The target is the UPF0297 protein GTNG_2488 from Bacillota.

Target sequence: MSSFDQTMQFHFPEEPAETNVREVLLTVYDALQEKGYNPINQIVGYLLSGDPAYIPRHKDARTLIRKIERDELIEELVKFYLQGQRKG

Starting nanobody sequence: QWQLVESGGGLVQAGGSLRLSCTASGFTISTHDMGWYRQTAGNEREWVAFIDEGGGPFYADSVKGRFTISRDNAKNTVYLQMNSLKPEDTAVYYCATTYEGYDGPELYWGQGTPVTVSS

Co-folded model of the target and the binder:
Amino acid sequence: MSSFDQTMQFHFPEEPAETNVREVLLTVYDALQEKGYNPINQIVGYLLSGDPAYIPRHKDARTLIRKIERDELIEELVKFYLQGQRKG
Amino acid sequence: QWQLVESGGGLVQAGGSLRLSCTASGFTISTHDMGWYRQTAGNEREWVAFIDEGGGPFYADSVKGRFTISRDNAKNTVYLQMNSLKPEDTAVYYCATTYEGYDGPELYWGQGTPVTVSS
Repeated sequence: MSSFDQTMQFHFPEEPAETNVREVLLTVYDALQEKGYNPINQIVGYLLSGDPAYIPRHKDARTLIRKIERDELIEELVKFYLQGQRKG
Repeated sequence: QWQLVESGGGLVQAGGSLRLSCTASGFTISTHDMGWYRQTAGNEREWVAFIDEGGGPFYADSVKGRFTISRDNAKNTVYLQMNSLKPEDTAVYYCATTYEGYDGPELYWGQGTPVTVSS
């Protein structure tokens, strides 16, 4: 028997910003948490102001979150929240 | 030991231009992100522009296309070129740098330079 099954990787389709937003926010969240920040407070501060200083350089988080327009980030968050609530 | 000194502020008519300078001492800006913030009376400081150590500029929506941030590492100086100025740009402008603090990214501030844009 072979080792762990680590050869099976989902090949995610090239989705619009939706998939990119989720992966970026998770990476940013982890970077903030590793630095001991409140990740929600820092992400909200960034979304409201656009100020890059809210997001650390750690794990390239600042570069990653910058690649997505803030209105697109907000739109995806609203979509995910509302869609999740409807599935009840 | 760190010091940021802003200059170039003043009174200008709407539609005019100003160039702000911020000279650092106690550290070299070549390995730091630099930013400009502004504050009007009775309000919190708002972010205006930011330039990372690699030279990538960032702008608040209210100033895009009118303001340009740049750096001159040899002079240890960062600039804010402000064109097409409007009365709502009236504020005290502060230079700042980011660094990794105990509780996260922190900002170190200069003393500010006042800018007044008359209509």

Every structure and every effect on binding described here is computed, not measured.

## Round 1: F58Q + D103Y

The binder's F58, in CDR2, rests against target P52 and R66, while D103 in CDR3 only grazes target Y37. With F58Q + D103Y, predicted affinity falls sharply. No reliable complex emerges, so contacts cannot explain the loss, and the starting design remains the parent.

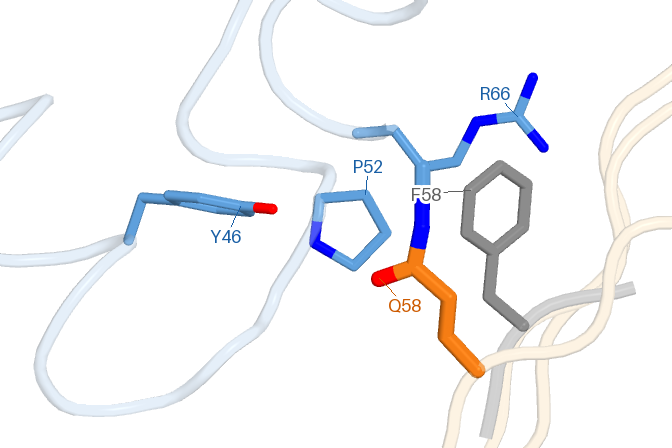
F58Q, with the old side chain in gray, the new one in orange, and target Y46, P52 and R66 in blue. In every panel, a dashed line is a polar contact in that particular model; some don't hold up in repeat predictions, and the text doesn't count them.

## Round 2: D33H + F58Y + E100M

Two acidic binder residues change along with F58: D33 in CDR1 forms salt bridges with target R57 and R62, and E100 in CDR3 forms one with target K35. Given D33H + F58Y + E100M, the model expects greatly diminished binding. It cannot place the variant confidently, perhaps because both acids are gone.

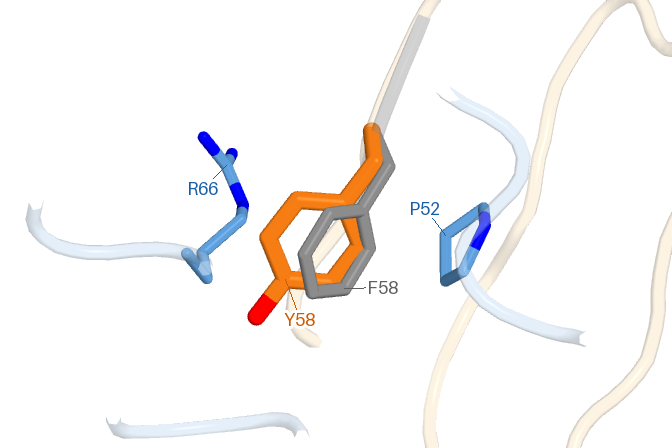
F58Y laid onto the parent's pose, beside target P52 and R66.

## Round 3: F58N + T98M

F58 changes again, now with CDR3 residue T98, which lightly touches target A53 and R62. The F58N + T98M variant probably binds far less strongly. Its binding mode is uncertain; losing the aromatic ring and crowding position 98 are both possible causes.

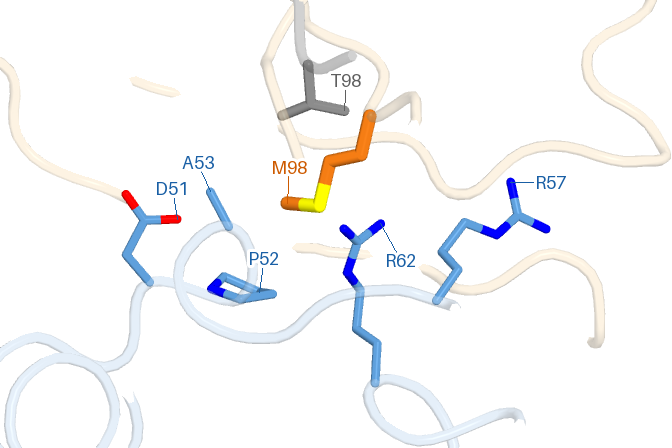
T98M near target D51, P52, A53, R57 and R62.

## Round 4: P57T + E100D

P57 in CDR2 makes a backbone hydrogen bond to target R66, and E100 pairs with target K35. With P57T + E100D, predicted affinity rises, and this variant becomes the parent.

T57 has no stable target contact, while the shorter D100 hydrogen-bonds to target Y37. Binder D103 gains a backbone-to-backbone hydrogen bond with target N38, though binder K64 now lies near the like-charged target R66. A better-seated CDR3 may explain the gain, but neither mutation is tested alone.

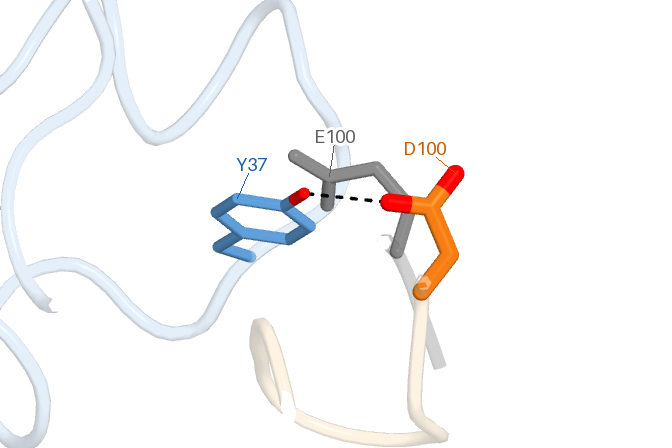
E100D beside target Y37, with the old binder laid onto the new pose.

## Round 5: D100E + G104A

In CDR3, D100 hydrogen-bonds to target Y37, and G104 brushes target Y37 and Q42. Given D100E + G104A, the model expects diminished binding. E100 finds no steady partner and A104 adds no contact, so the lost hydrogen bond may contribute.

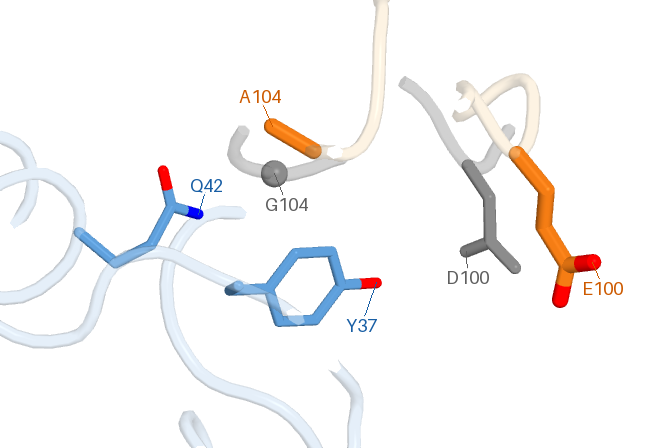
G104A and D100E near target Y37 and Q42.

## Round 6: T98E + D100E

The parent's T98 just reaches target A53, and D100 bonds to target Y37. The T98E + D100E variant probably binds much less strongly. There is no dependable pose to inspect, though burying a charge at position 98 could be costly.

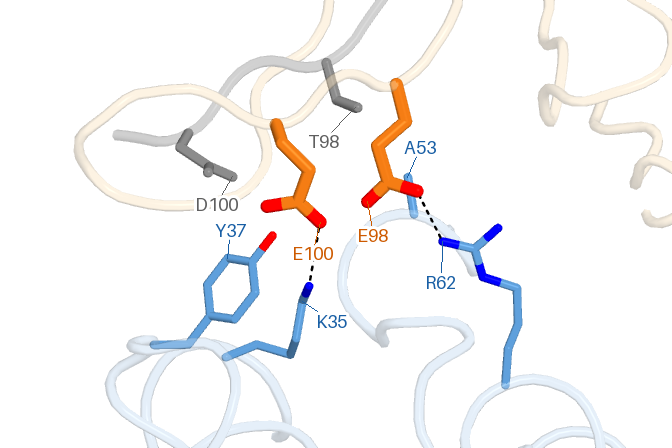
T98E and D100E with target K35, Y37, A53 and R62.

## Round 7: G54D + D100E + D103S

G54 in CDR2 grazes target R57, while D100 and D103 hydrogen-bond to target Y37 and N38, respectively. With G54D + D100E + D103S, predicted affinity falls. D54 gains a salt bridge with target R57 and E100 keeps the bond to target Y37, but S103 loses the backbone link. The new salt bridge apparently cannot offset the other changes.

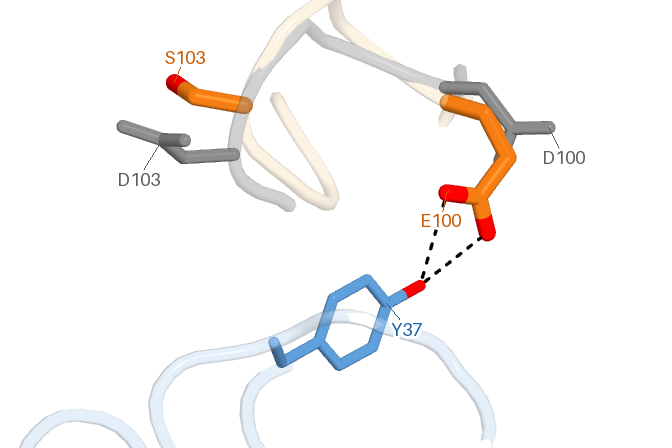
D103S and D100E near target Y37, with the old binder laid onto the new pose.

## Round 8: G104A

G104, lightly touching target Y37 and Q42, now changes alone. Given G104A, the model expects weaker binding. The binder shifts, A104 grazes only target Y37, and D103 loses its backbone bond to target N38. Glycine may allow a loop shape that suits this particular parent.

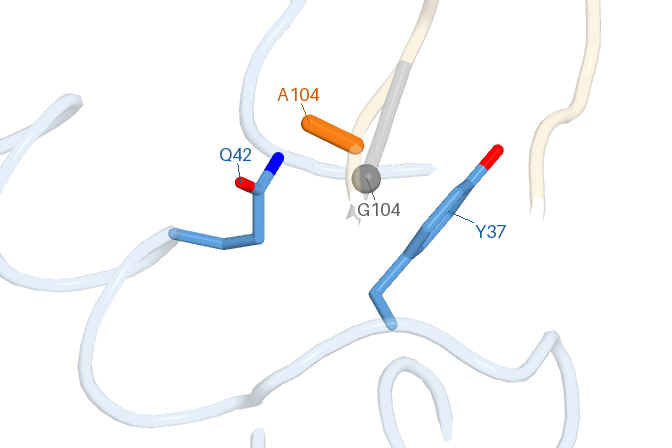
G104A beside target Y37 and Q42.

## Round 9: T98I + D100E + P105L

Within CDR3, T98 skims target A53, D100 bonds to target Y37, and P105 lies against that same tyrosine. The T98I + D100E + P105L variant probably binds far less strongly.

I98 packs against target A53, L105 and E100 still engage target Y37, and E100 adds a salt bridge to target K35. Binder D103 loses its backbone bond, but the contacts do not explain so large a drop.

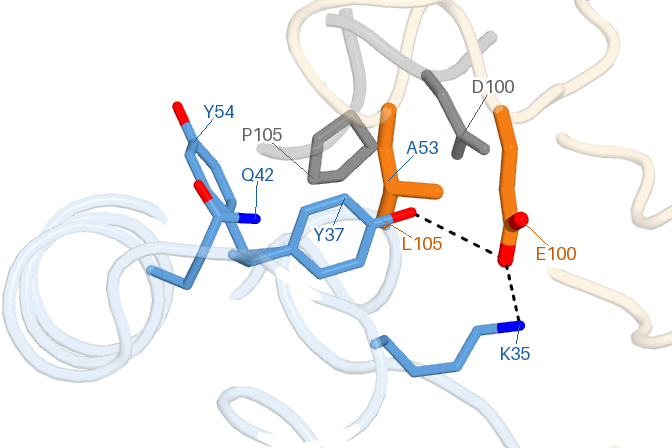
P105L and D100E among target K35, Y37, Q42, A53 and Y54.

## Round 10: F58W + T98F + P105W

Larger aromatics replace F58, which lies against target P52, R62 and R66, and T98 and P105, which touch target A53 and Y37. With F58W + T98F + P105W, predicted affinity falls.

All three pack against the same partners, and W105 adds a backbone hydrogen bond to target Y37. The pose shifts, however: binder D33 and D100 gain salt bridges, while binder D52 loses its hold on target R57 and R62. The extra bulk may force a poorer overall fit.

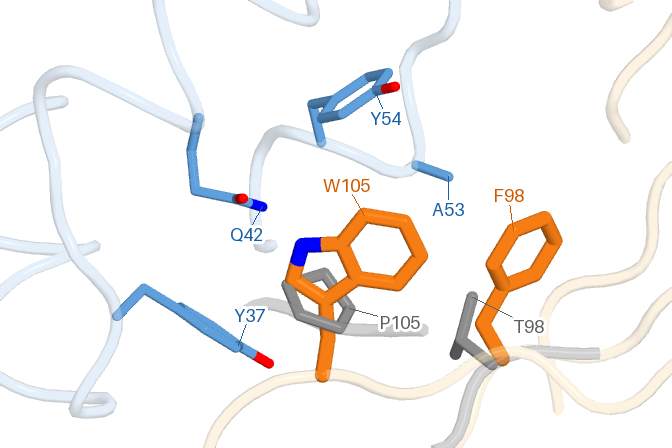
P105W and T98F with target Y37, Q42, A53 and Y54.

## Round 11: F50I + G54L + D103I

F50 in CDR2 covers target P52, A53 and R62; G54 grazes target R57, and D103 bonds to the backbone of target N38. Given F50I + G54L + D103I, the model expects greatly diminished binding. No convincing complex forms. Losing the F50 ring is plausibly involved, although the three effects cannot be separated.

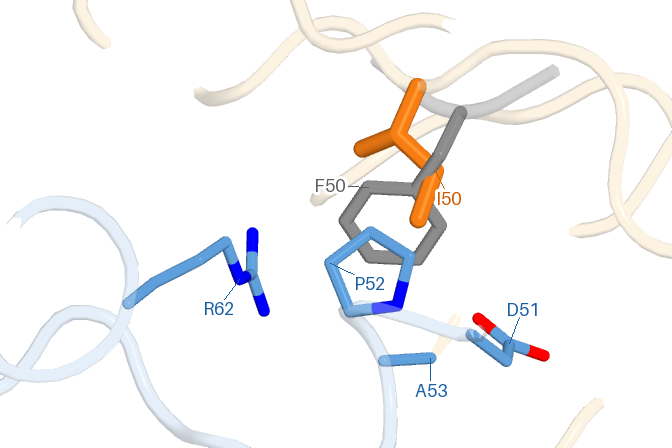
F50I near target D51, P52, A53 and R62.

## Round 12: D52S

D52 in CDR2 rests on target R57 and forms a salt bridge with target R62. The D52S variant probably binds much less strongly. The model cannot settle on a pose, which suggests that serine gives up the charge without offering enough packing in return.

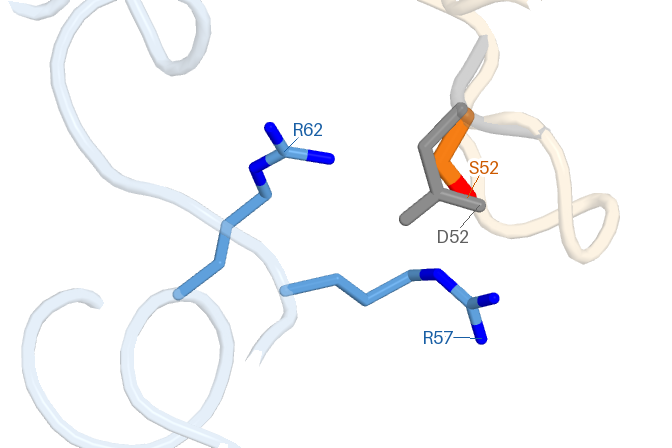
D52S laid onto the parent's pose, beside target R57 and R62.

## Round 13: L107K

L107 in CDR3 has no consistent contact with the target. With L107K, predicted affinity rises, and the variant becomes the parent. K107 forms a salt bridge with target D51. This new charge pair likely accounts for the gain, which comes even though D103 loses its backbone bond to target N38.

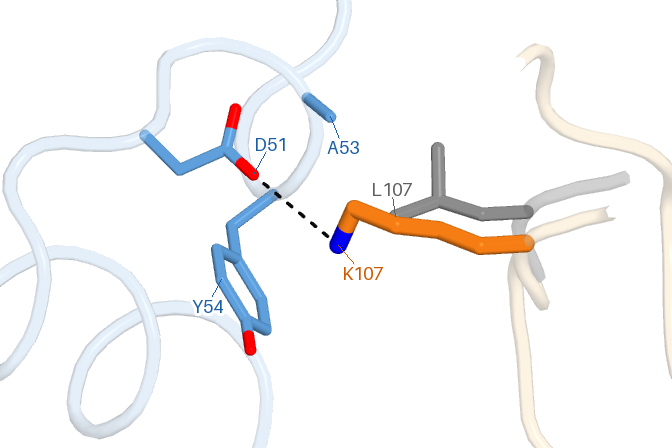
L107K with target D51, A53 and Y54.

## Round 14: F58Y

F58, packed against target P52, R62 and R66, now changes alone. Given F58Y, the model expects essentially unaltered binding, and the parent keeps F58. Tyrosine makes the same contacts, so its hydroxyl seems to add little. This also points toward the other mutations as the cause of the loss in round 2, although the parent differs.

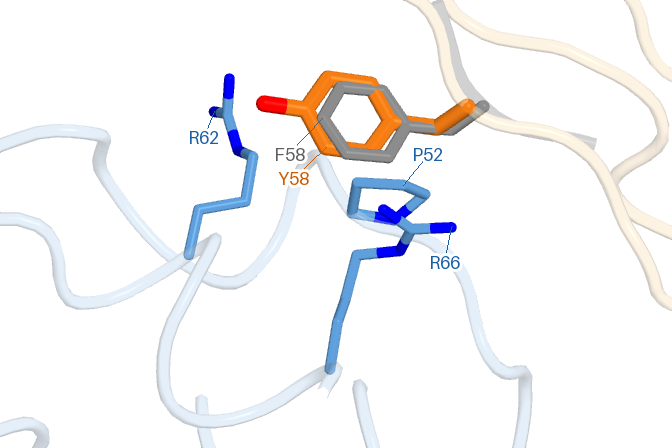
F58Y against target P52, R62 and R66.

## Round 15: F50R

The binder's F50 sits on target P52, A53 and R62. The F50R variant probably binds far less strongly. No trustworthy pose results; arginine presumably sacrifices the ring's packing while bringing a positive charge next to target R62.

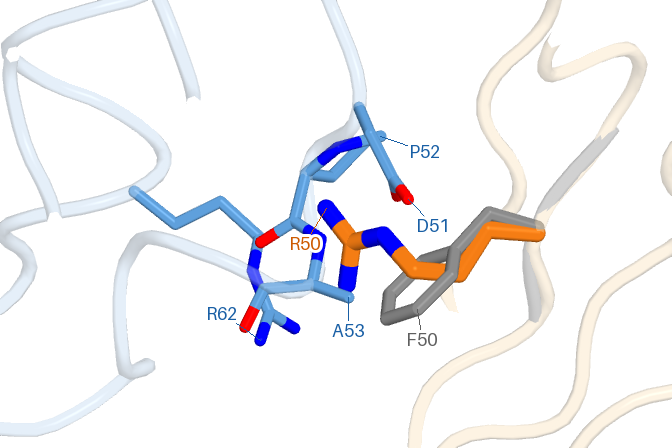
F50R laid onto the parent's pose, near target D51, P52, A53 and R62.

## Round 16: D52Y + G54D + G104A

In this parent, D52 forms salt bridges with target R57 and R62, while G54 and G104 brush target R57 and Y37, respectively. With D52Y + G54D + G104A, predicted affinity rises, and all three mutations are carried forward.

Y52 packs against target P52, R62 and R66 and hydrogen-bonds to the backbone of R62, leaving binder F58 with only target R66. D54 pairs with that arginine, and binder K64 is no longer close to it. Binder T31 and D33 gain bonds to target R57, and T98 packs against target A53, while A104 still makes only glancing contact.

Unlike serine, tyrosine may repay the lost charge with packing. No single mutation can take the credit, but G54D and G104A both appear in earlier losses, so their effects may depend on context.

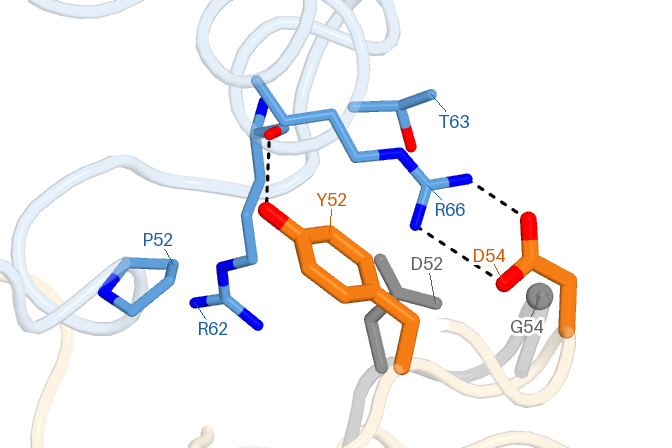
D52Y and G54D with target P52, R62, T63 and R66, the old binder laid onto the new pose.

## Round 17: P105R

P105 in CDR3 now nestles among target Y37, Q42 and P56. Given P105R, the model expects greatly diminished binding. R105 makes no lasting contact, and T98 and D100 lose their packing against target R62 and K35, respectively. Proline probably both fits this surface and holds the loop in shape.

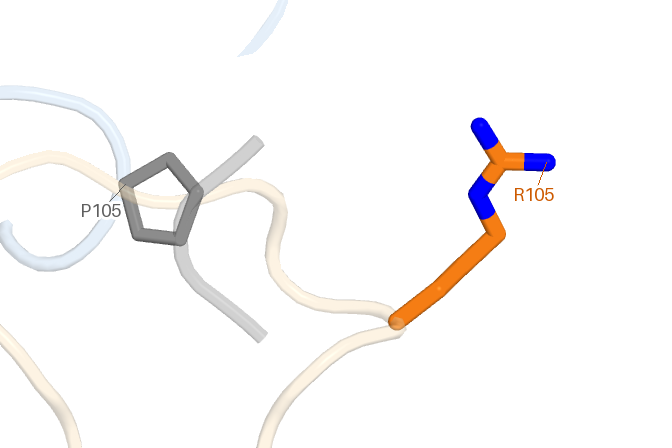
P105R, with the old binder laid onto the new pose.

## What the predictions favor

The best design comes from round 16 and carries D52Y + G54D + P57T + E100D + G104A + L107K. It is confidently modelled and predicted to bind far better than the start.

Final sequence: QWQLVESGGGLVQAGGSLRLSCTASGFTISTHDMGWYRQTAGNEREWVAFIYEDGGTFYADSVKGRFTISRDNAKNTVYLQMNSLKPEDTAVYYCATTYDGYDAPEKYWGQGTPVTVSS

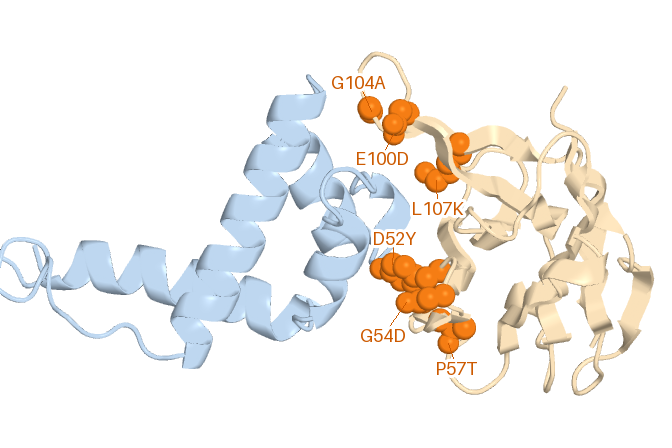
The final complex, with the target in pale blue, the binder in pale orange and the changed side chains as orange spheres.

The predictions favor aromatic side chains around target P52, R62 and R66, supplied by binder W47, F50, Y52 and F58; tyrosine serves about equally at 58. Around this core they favor complementary charges. Binder D33 pairs with target R57 and R62, E53 with target R57, D54 with target R66, and D100 with target K35. Target D51 takes a salt bridge from K107 and a hydrogen bond from the binder's own framework Y37.

In CDR3, they favor compact residues: T98 against target A53 and R62, aspartate at 100, and P105 against target Y37, Q42 and P56. Every variant that enlarges one of these fares worse, though mostly alongside other mutations. The clearest things to avoid are arginine at binder position 50 or 105 and serine at 52. Added contacts alone do not guarantee better predicted binding, so each mutation needs judging by how the whole interface responds.